The target was EngB, a probable GTP-binding protein from bacteria. The site was made mostly of loops, with charged and polar residues in one part and a hydrophobic patch, backed by a helix, in another.

Target sequence: MRHIQHIQFIGSFPQAPEETDLPEIAFVGRSNVGKSSAINALLARKKAARVSSRPGRTQGINMFMLDEQLLFVDLPGYGFAKVPVSVKNAWKGMMEGYLFGRSALKLVVVLVDGRHSAQKSDLQLLETFQREGVPHLVVSTKIDRIKRSKRAKHKRILQEGLGIKDIVSFSSETKEGVQKVWDVIEQAIIEP

The starting binder was a 63-residue helical minibinder: SLLEELISLYDKLSEEYKEDLIQHMKEFAVFYPTFAGEKKDKKEFEKSFLEEGIHVAKEFLAQ

Its second helix ran along the site, placing acidic residues near the target's R115 and R145 and phenylalanines against the target's F80, V83 and V87. Its third helix met the target loop from F80 to K82.

All structures and effects on binding described here were computed, and none was measured in a laboratory. A script chose the substitutions, making them each time on the best design so far.

## Design 1: Q23N

The Q23N variant was predicted to perform on par with the starting design. Q23, in the binder's second helix, had rested against the target's N32. Asparagine kept the amide but was one carbon shorter and only grazed that residue, which suggested the contact contributed little. The starting design stayed in place.

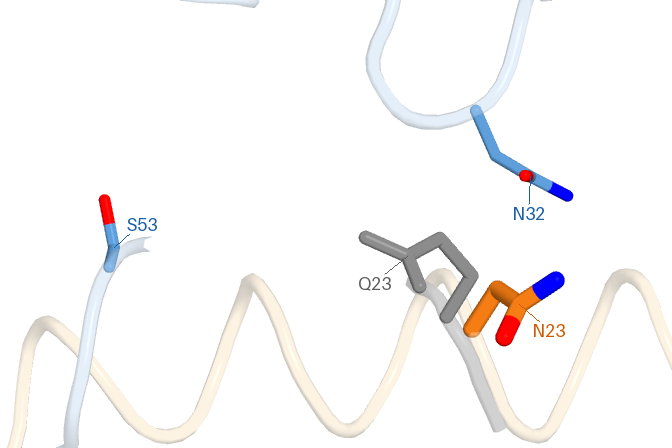
Q23N beside the target's N32 and S53, with the old side chain in gray, the new one in orange and target residues in blue. Throughout, dashed lines are the polar contacts of just the one model drawn; the discussion ignores those that don't recur across predictions.

## Design 2: E52V

The binder carrying E52V showed a gain in predicted affinity. E52, in the third helix, had lain against the target's F80, A81 and K82 and hydrogen-bonded to the backbone of the latter two. Valine kept only a hydrophobic contact with F80.

Elsewhere, the binder's E16 gained a salt bridge to the target's R115, E27 bonded to the backbone of the target's N32, and F31 reached the target's W91, while Y17 lost its hold on the target's R115 and H116. The benefit may have come from this wider resettling. This became the best design so far.

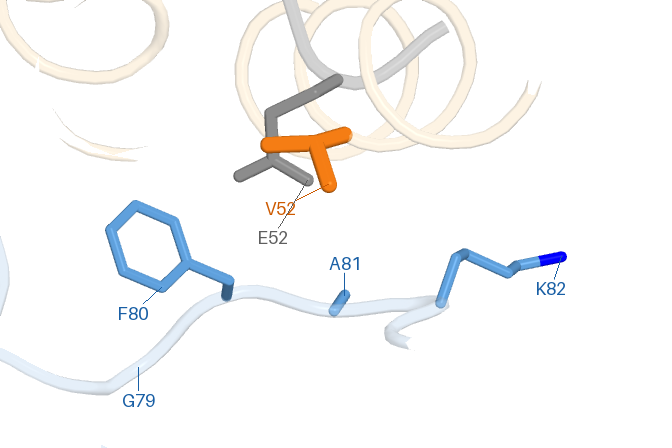
E52V beside the target's G79, F80, A81 and K82.

## Design 3: F31H

Predicted binding with F31H worsened sharply. The binder's F31, in the second helix, had nestled among the target's F80, V83, V87 and W91. With histidine, no reliable bound structure emerged. A smaller, polar ring was probably a poor match for such greasy surroundings, and it was rejected.

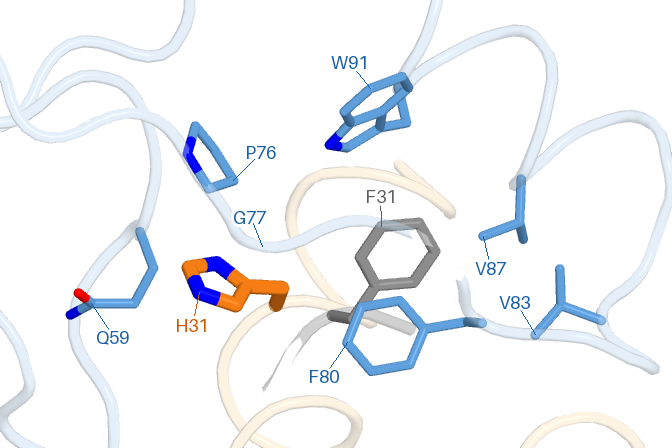
F31H among target residues including F80, V83, V87 and W91.

## Design 4: Q23S and E44L

Carrying Q23S and E44L, the binder formed a weaker modelled interaction than the best design so far. Serine replaced glutamine's packing against the target's N32 with a hydrogen bond. Leucine, in the third helix, touched the target's P84 as glutamate had. The contacts offered no clear reason for the decline, and neither substitution was kept.

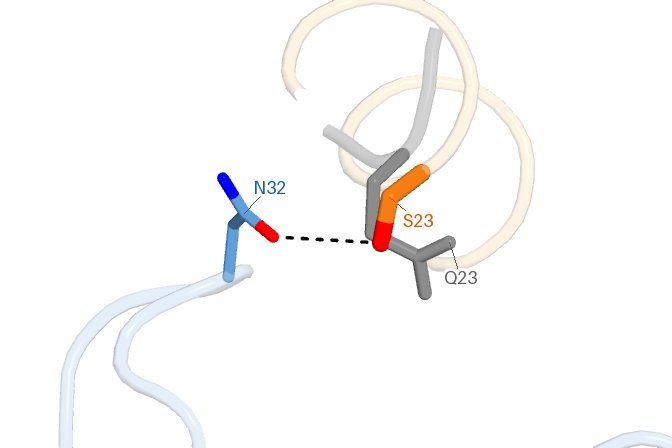
Q23S beside the target's N32.

## Design 5: F31L and F60M

F31L with F60M was likely a large setback for predicted binding. The binder's F60, in the third helix, had only brushed the target's H116, whereas F31 sat in the hydrophobic patch. The variant could not be placed on the target with confidence. Losing the broad ring at 31 was the more plausible cause, though the pairing left that unproven. Both were dropped.

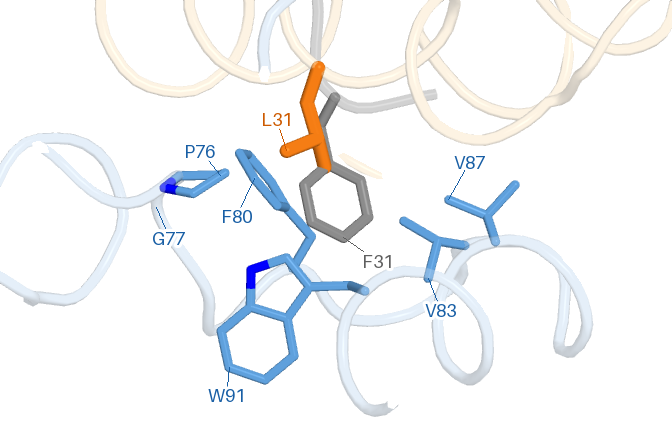
F31L among target residues including F80, V83, V87 and W91.

## Design 6: Y10F

The Y10F variant was predicted to perform worse than the best design so far. Neither residue at this first-helix position made lasting contact with the target, yet the binder's V52 lost touch with the target's F80. Removing the hydroxyl may have shifted the binder's own helices, but the contacts did not establish that. Tyrosine stayed.

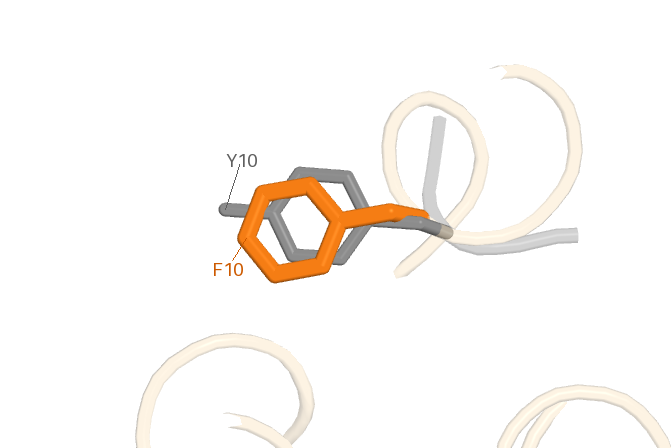
Y10F, with no target residue close enough to be drawn.

## Design 7: F31K and F35R

The binder carrying F31K and F35R showed a large loss of predicted affinity. F35, a helical turn beyond F31, had by now settled against the target's P76, V87, A90, W91 and M94. The substitutions aimed two positive charges at this nonpolar surface, and no dependable complex was predicted. Burying charges without partners is costly, which probably explained the result. The phenylalanines were retained.

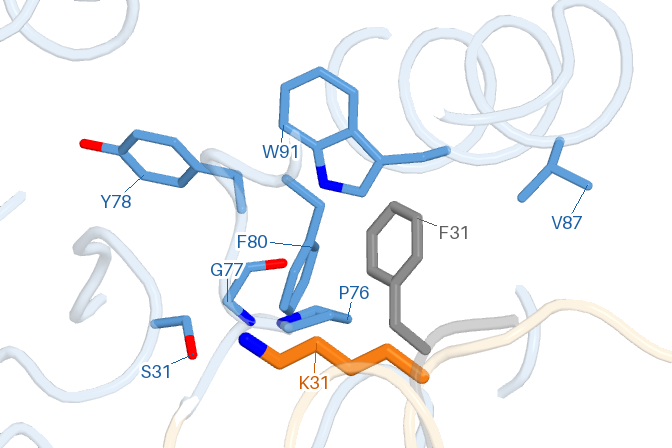
F31K, laid onto the earlier design's pose, near target residues including F80, V87 and W91.

## Design 8: E44K and S48A

Computed binding with E44K and S48A worsened. In the third helix, E44 had leaned on the target's P84, and S48 had skimmed the target's K82 and P84. Neither replacement held a steady contact, and the binder's V52 slipped off the target's F80. A positive charge near K82 or the missing hydroxyl could have been responsible. The pair was set aside.

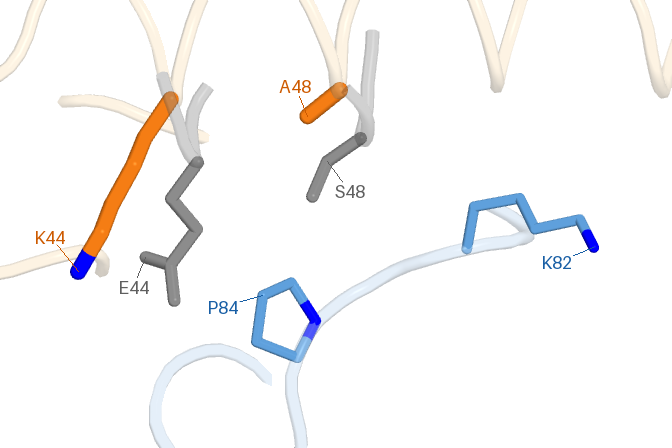
S48A and E44K near the target's K82 and P84.

## Design 9: E44L and V52I

Carrying E44L and V52I, the binder was expected to interact more weakly than the best design so far. Leucine again preserved the contact with the target's P84, while the bulkier isoleucine lay against the target's A81 instead of F80. E44L had now appeared in two weaker designs, but never alone, so its role remained uncertain. Neither change was adopted.

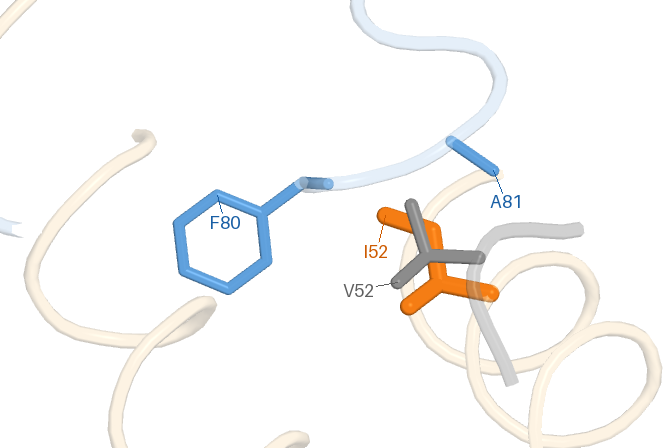
V52I beside the target's F80 and A81.

## Design 10: V52E and H55Y

V52E with H55Y was likely an improvement in predicted binding. The returning glutamate recovered its packing on the target's F80, A81 and K82, along with its backbone hydrogen bonds. One turn along the third helix, histidine had touched only the target's A81, while tyrosine covered K82 as well. Its larger ring plausibly offered a good surface for the lysine's long carbon chain.

The binder's F28 also reached the target's V83, and F31 reached the target's G77. Both substitutions were carried forward in the new best design so far.

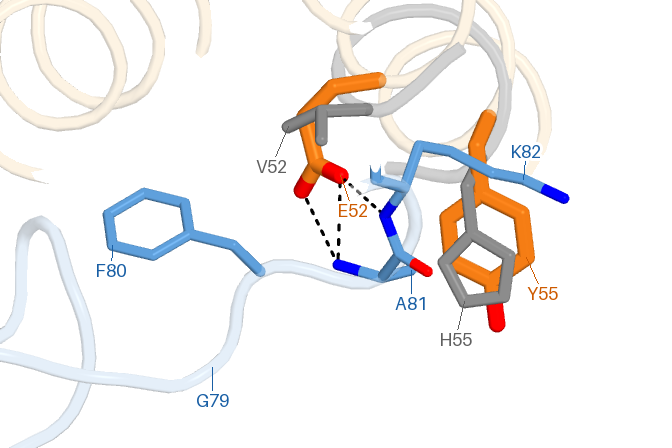
V52E and H55Y beside the target's G79, F80, A81 and K82.

## Design 11: F31M

The F31M variant was predicted to perform worse than the best design so far. Methionine held on to the target's F80 and V87 but gave up G77, V83 and W91. Hydrophobicity alone seemed insufficient, since a slim, flexible chain covered less of the patch than a flat ring. F31 stayed.

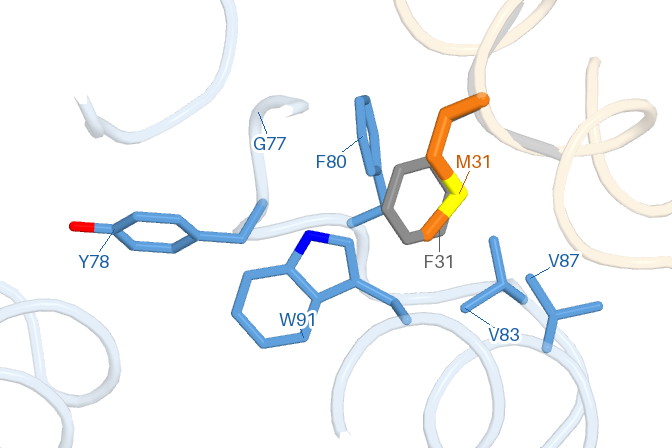
F31M among target residues including F80, V83, V87 and W91.

## Design 12: V30E and E52Q

The binder carrying V30E and E52Q showed a loss of predicted affinity. In the second helix, V30 had sat against the target's T58, while glutamate turned to hydrogen-bond with the target's Q59. Glutamine at 52 kept the backbone bonds but no longer packed against the target's A81. The binder's F31 also lost the target's G77 and V83, so the new bond may not have repaid the lost packing. Both were discarded.

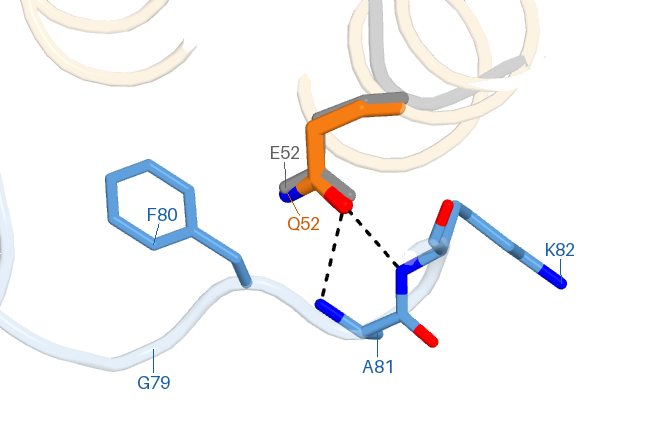
E52Q beside the target's G79, F80, A81 and K82.

## Design 13: P33E and E52A

Modelled binding with P33E and E52A worsened. P33, in the second helix, had scarcely reached the target's R57 and T58. Glutamate there settled against T58, though the binder's T34 lost that contact. Alanine at 52 touched only the target's K82 and had no side-chain group to bond with the loop's backbone. Either change could have contributed, and neither was kept.

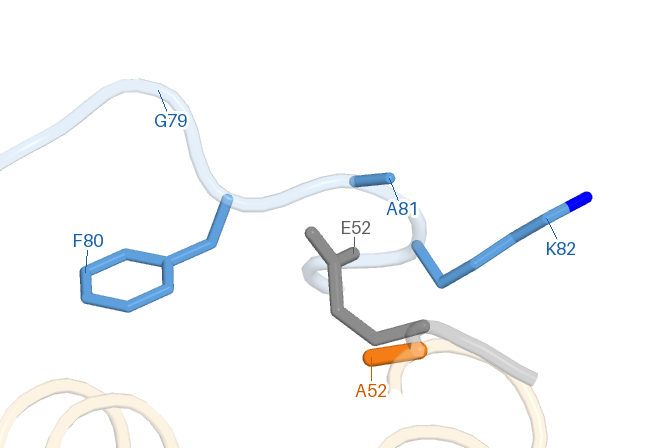
E52A beside the target's G79, F80, A81 and K82.

## Design 14: S48V and Y55E

Carrying S48V and Y55E, the binder formed a weaker predicted interaction than the best design so far. S48 had been hydrogen-bonding to the backbone of the target's K82, where valine could only pack. Glutamate at 55 still touched the target's A81 and K82, but the binder's E52 stopped packing on K82. An extra acid near that lysine apparently did not make up for the hydroxyl and the ring. The pair was rejected.

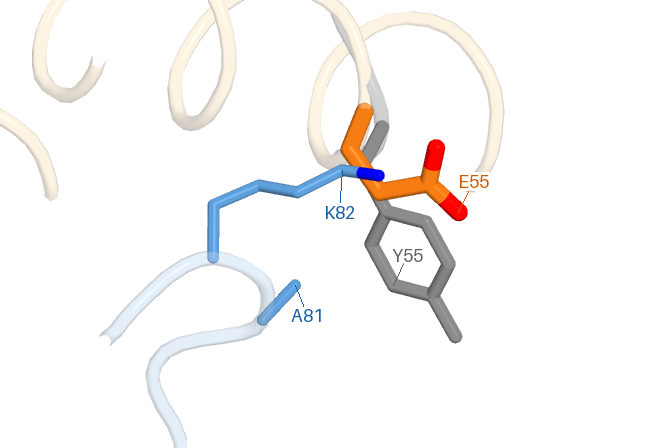
Y55E beside the target's A81 and K82.

## Design 15: F35W

F35W was likely a setback for computed binding. Tryptophan met the same target residues as phenylalanine: P76, V87, A90, W91 and M94. The contacts therefore did not explain the loss, although the larger ring may have fitted less comfortably. F35 was retained.

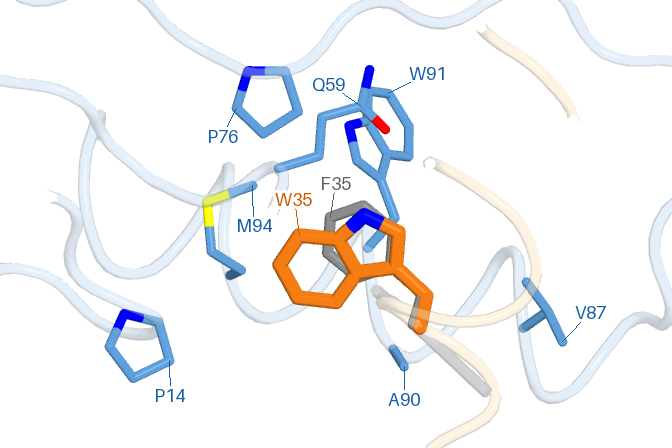
F35W among target residues including P76, V87, A90, W91 and M94.

## Design 16: E52Q

The E52Q variant was predicted to perform far worse than the best design so far. Glutamine again kept the hydrogen bonds to the target's A81 and K82 backbone while losing the packing on A81. The binder's H24 stopped packing on the target's S31, and F31 lost the target's G77.

These shifts seemed small for such a drop. Glutamate's charge may have strengthened the backbone bonds, but neutral valine had beaten it before Y55 arrived, so any such advantage depended on context. E52 stayed.

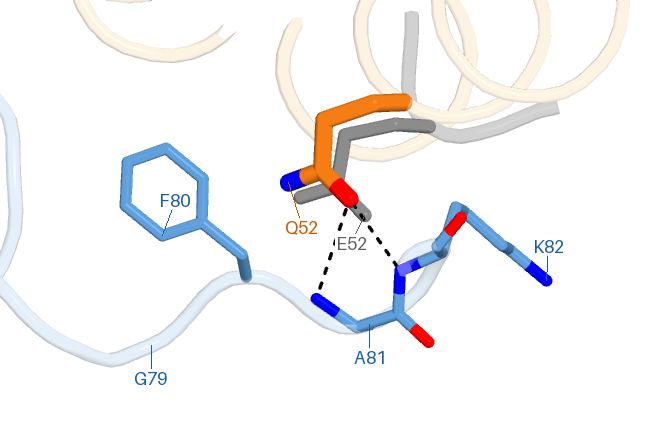
E52Q beside the target's G79, F80, A81 and K82.

## Design 17: A29S

The binder carrying A29S showed essentially no change in predicted affinity. A29, in the second helix, had touched the target's P55, whereas serine only brushed the target's R57. The position seemed to tolerate either small residue, and alanine was kept.

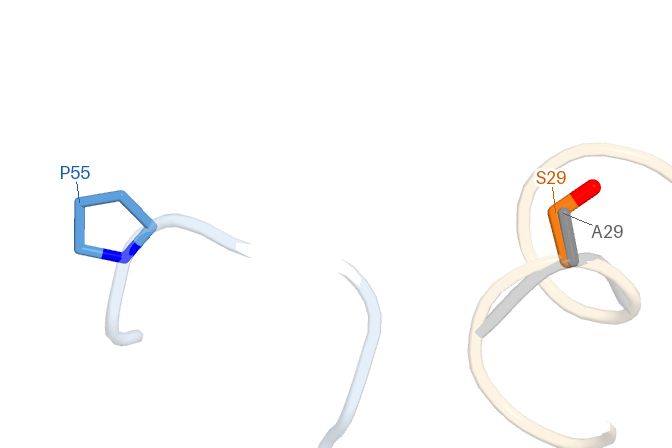
A29S near the target's P55.

## Design 18: F31W and A36I

Predicted binding with F31W and A36I worsened greatly. Tryptophan remained against the target's F80, V83, V87 and W91 and hydrogen-bonded to the backbone of G77. Isoleucine, also in the second helix, packed on the target's V87, which alanine had hardly reached. However, the binder's E52 lost its packing on the target's A81. The added bulk may have crowded the interface, though neither substitution could be singled out. Both were dropped.

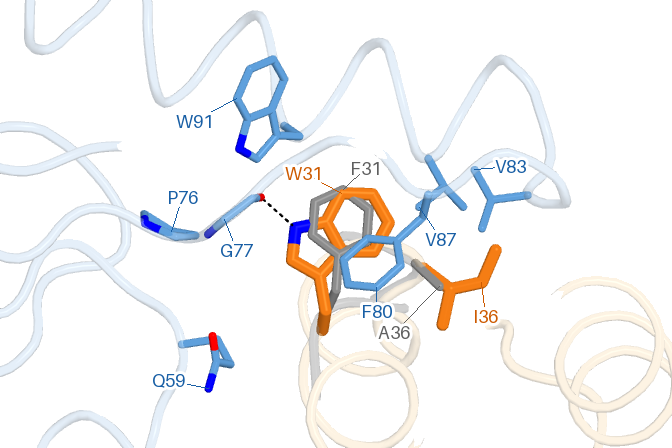
F31W and A36I near target residues including G77, F80, V83, V87 and W91.

## What the predictions favor

The best design overall was design 10: SLLEELISLYDKLSEEYKEDLIQHMKEFAVFYPTFAGEKKDKKEFEKSFLEEGIYVAKEFLAQ

Its complex was modelled with confidence, and its predicted binding was far better than that of the starting design. Because position 52 had returned to glutamate, H55Y was the only net change.

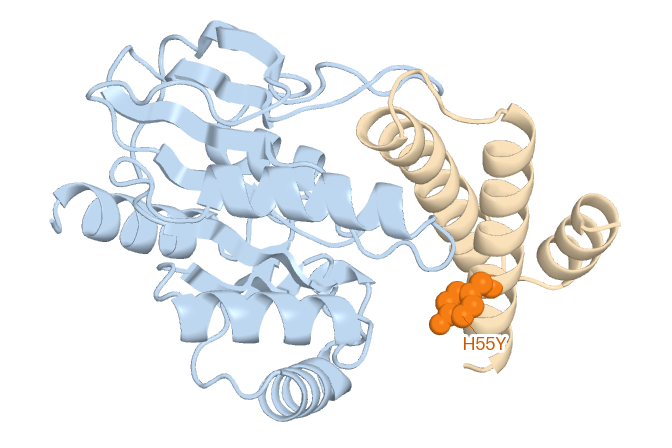
The whole final complex, with the target in pale blue, the binder in pale orange and the side chain that differs from the start as orange spheres.

The predictions favor phenylalanine at binder positions 31 and 35, covering the target's hydrophobic patch around F80, V87 and W91. Every design that replaced either one fared worse, whether the replacement was polar, charged, slimmer or larger.

Along the target's F80 to K82 loop, they favor tyrosine at binder position 55, with glutamate at 52 and probably serine at 48 bonding to the backbone. Glutamine at 52 is one to avoid alongside that tyrosine, as is removing the hydroxyl from the binder's Y10.

In the polar part of the site, the best model paired the binder's E16 and D20 with the target's arginines, and H24 and E27 with the target's S31, though these positions were never varied. Binder positions 23 and 29 tolerated conservative swaps. Overall, the predictions favor well-fitted aromatic rings and precise backbone hydrogen bonds over extra bulk.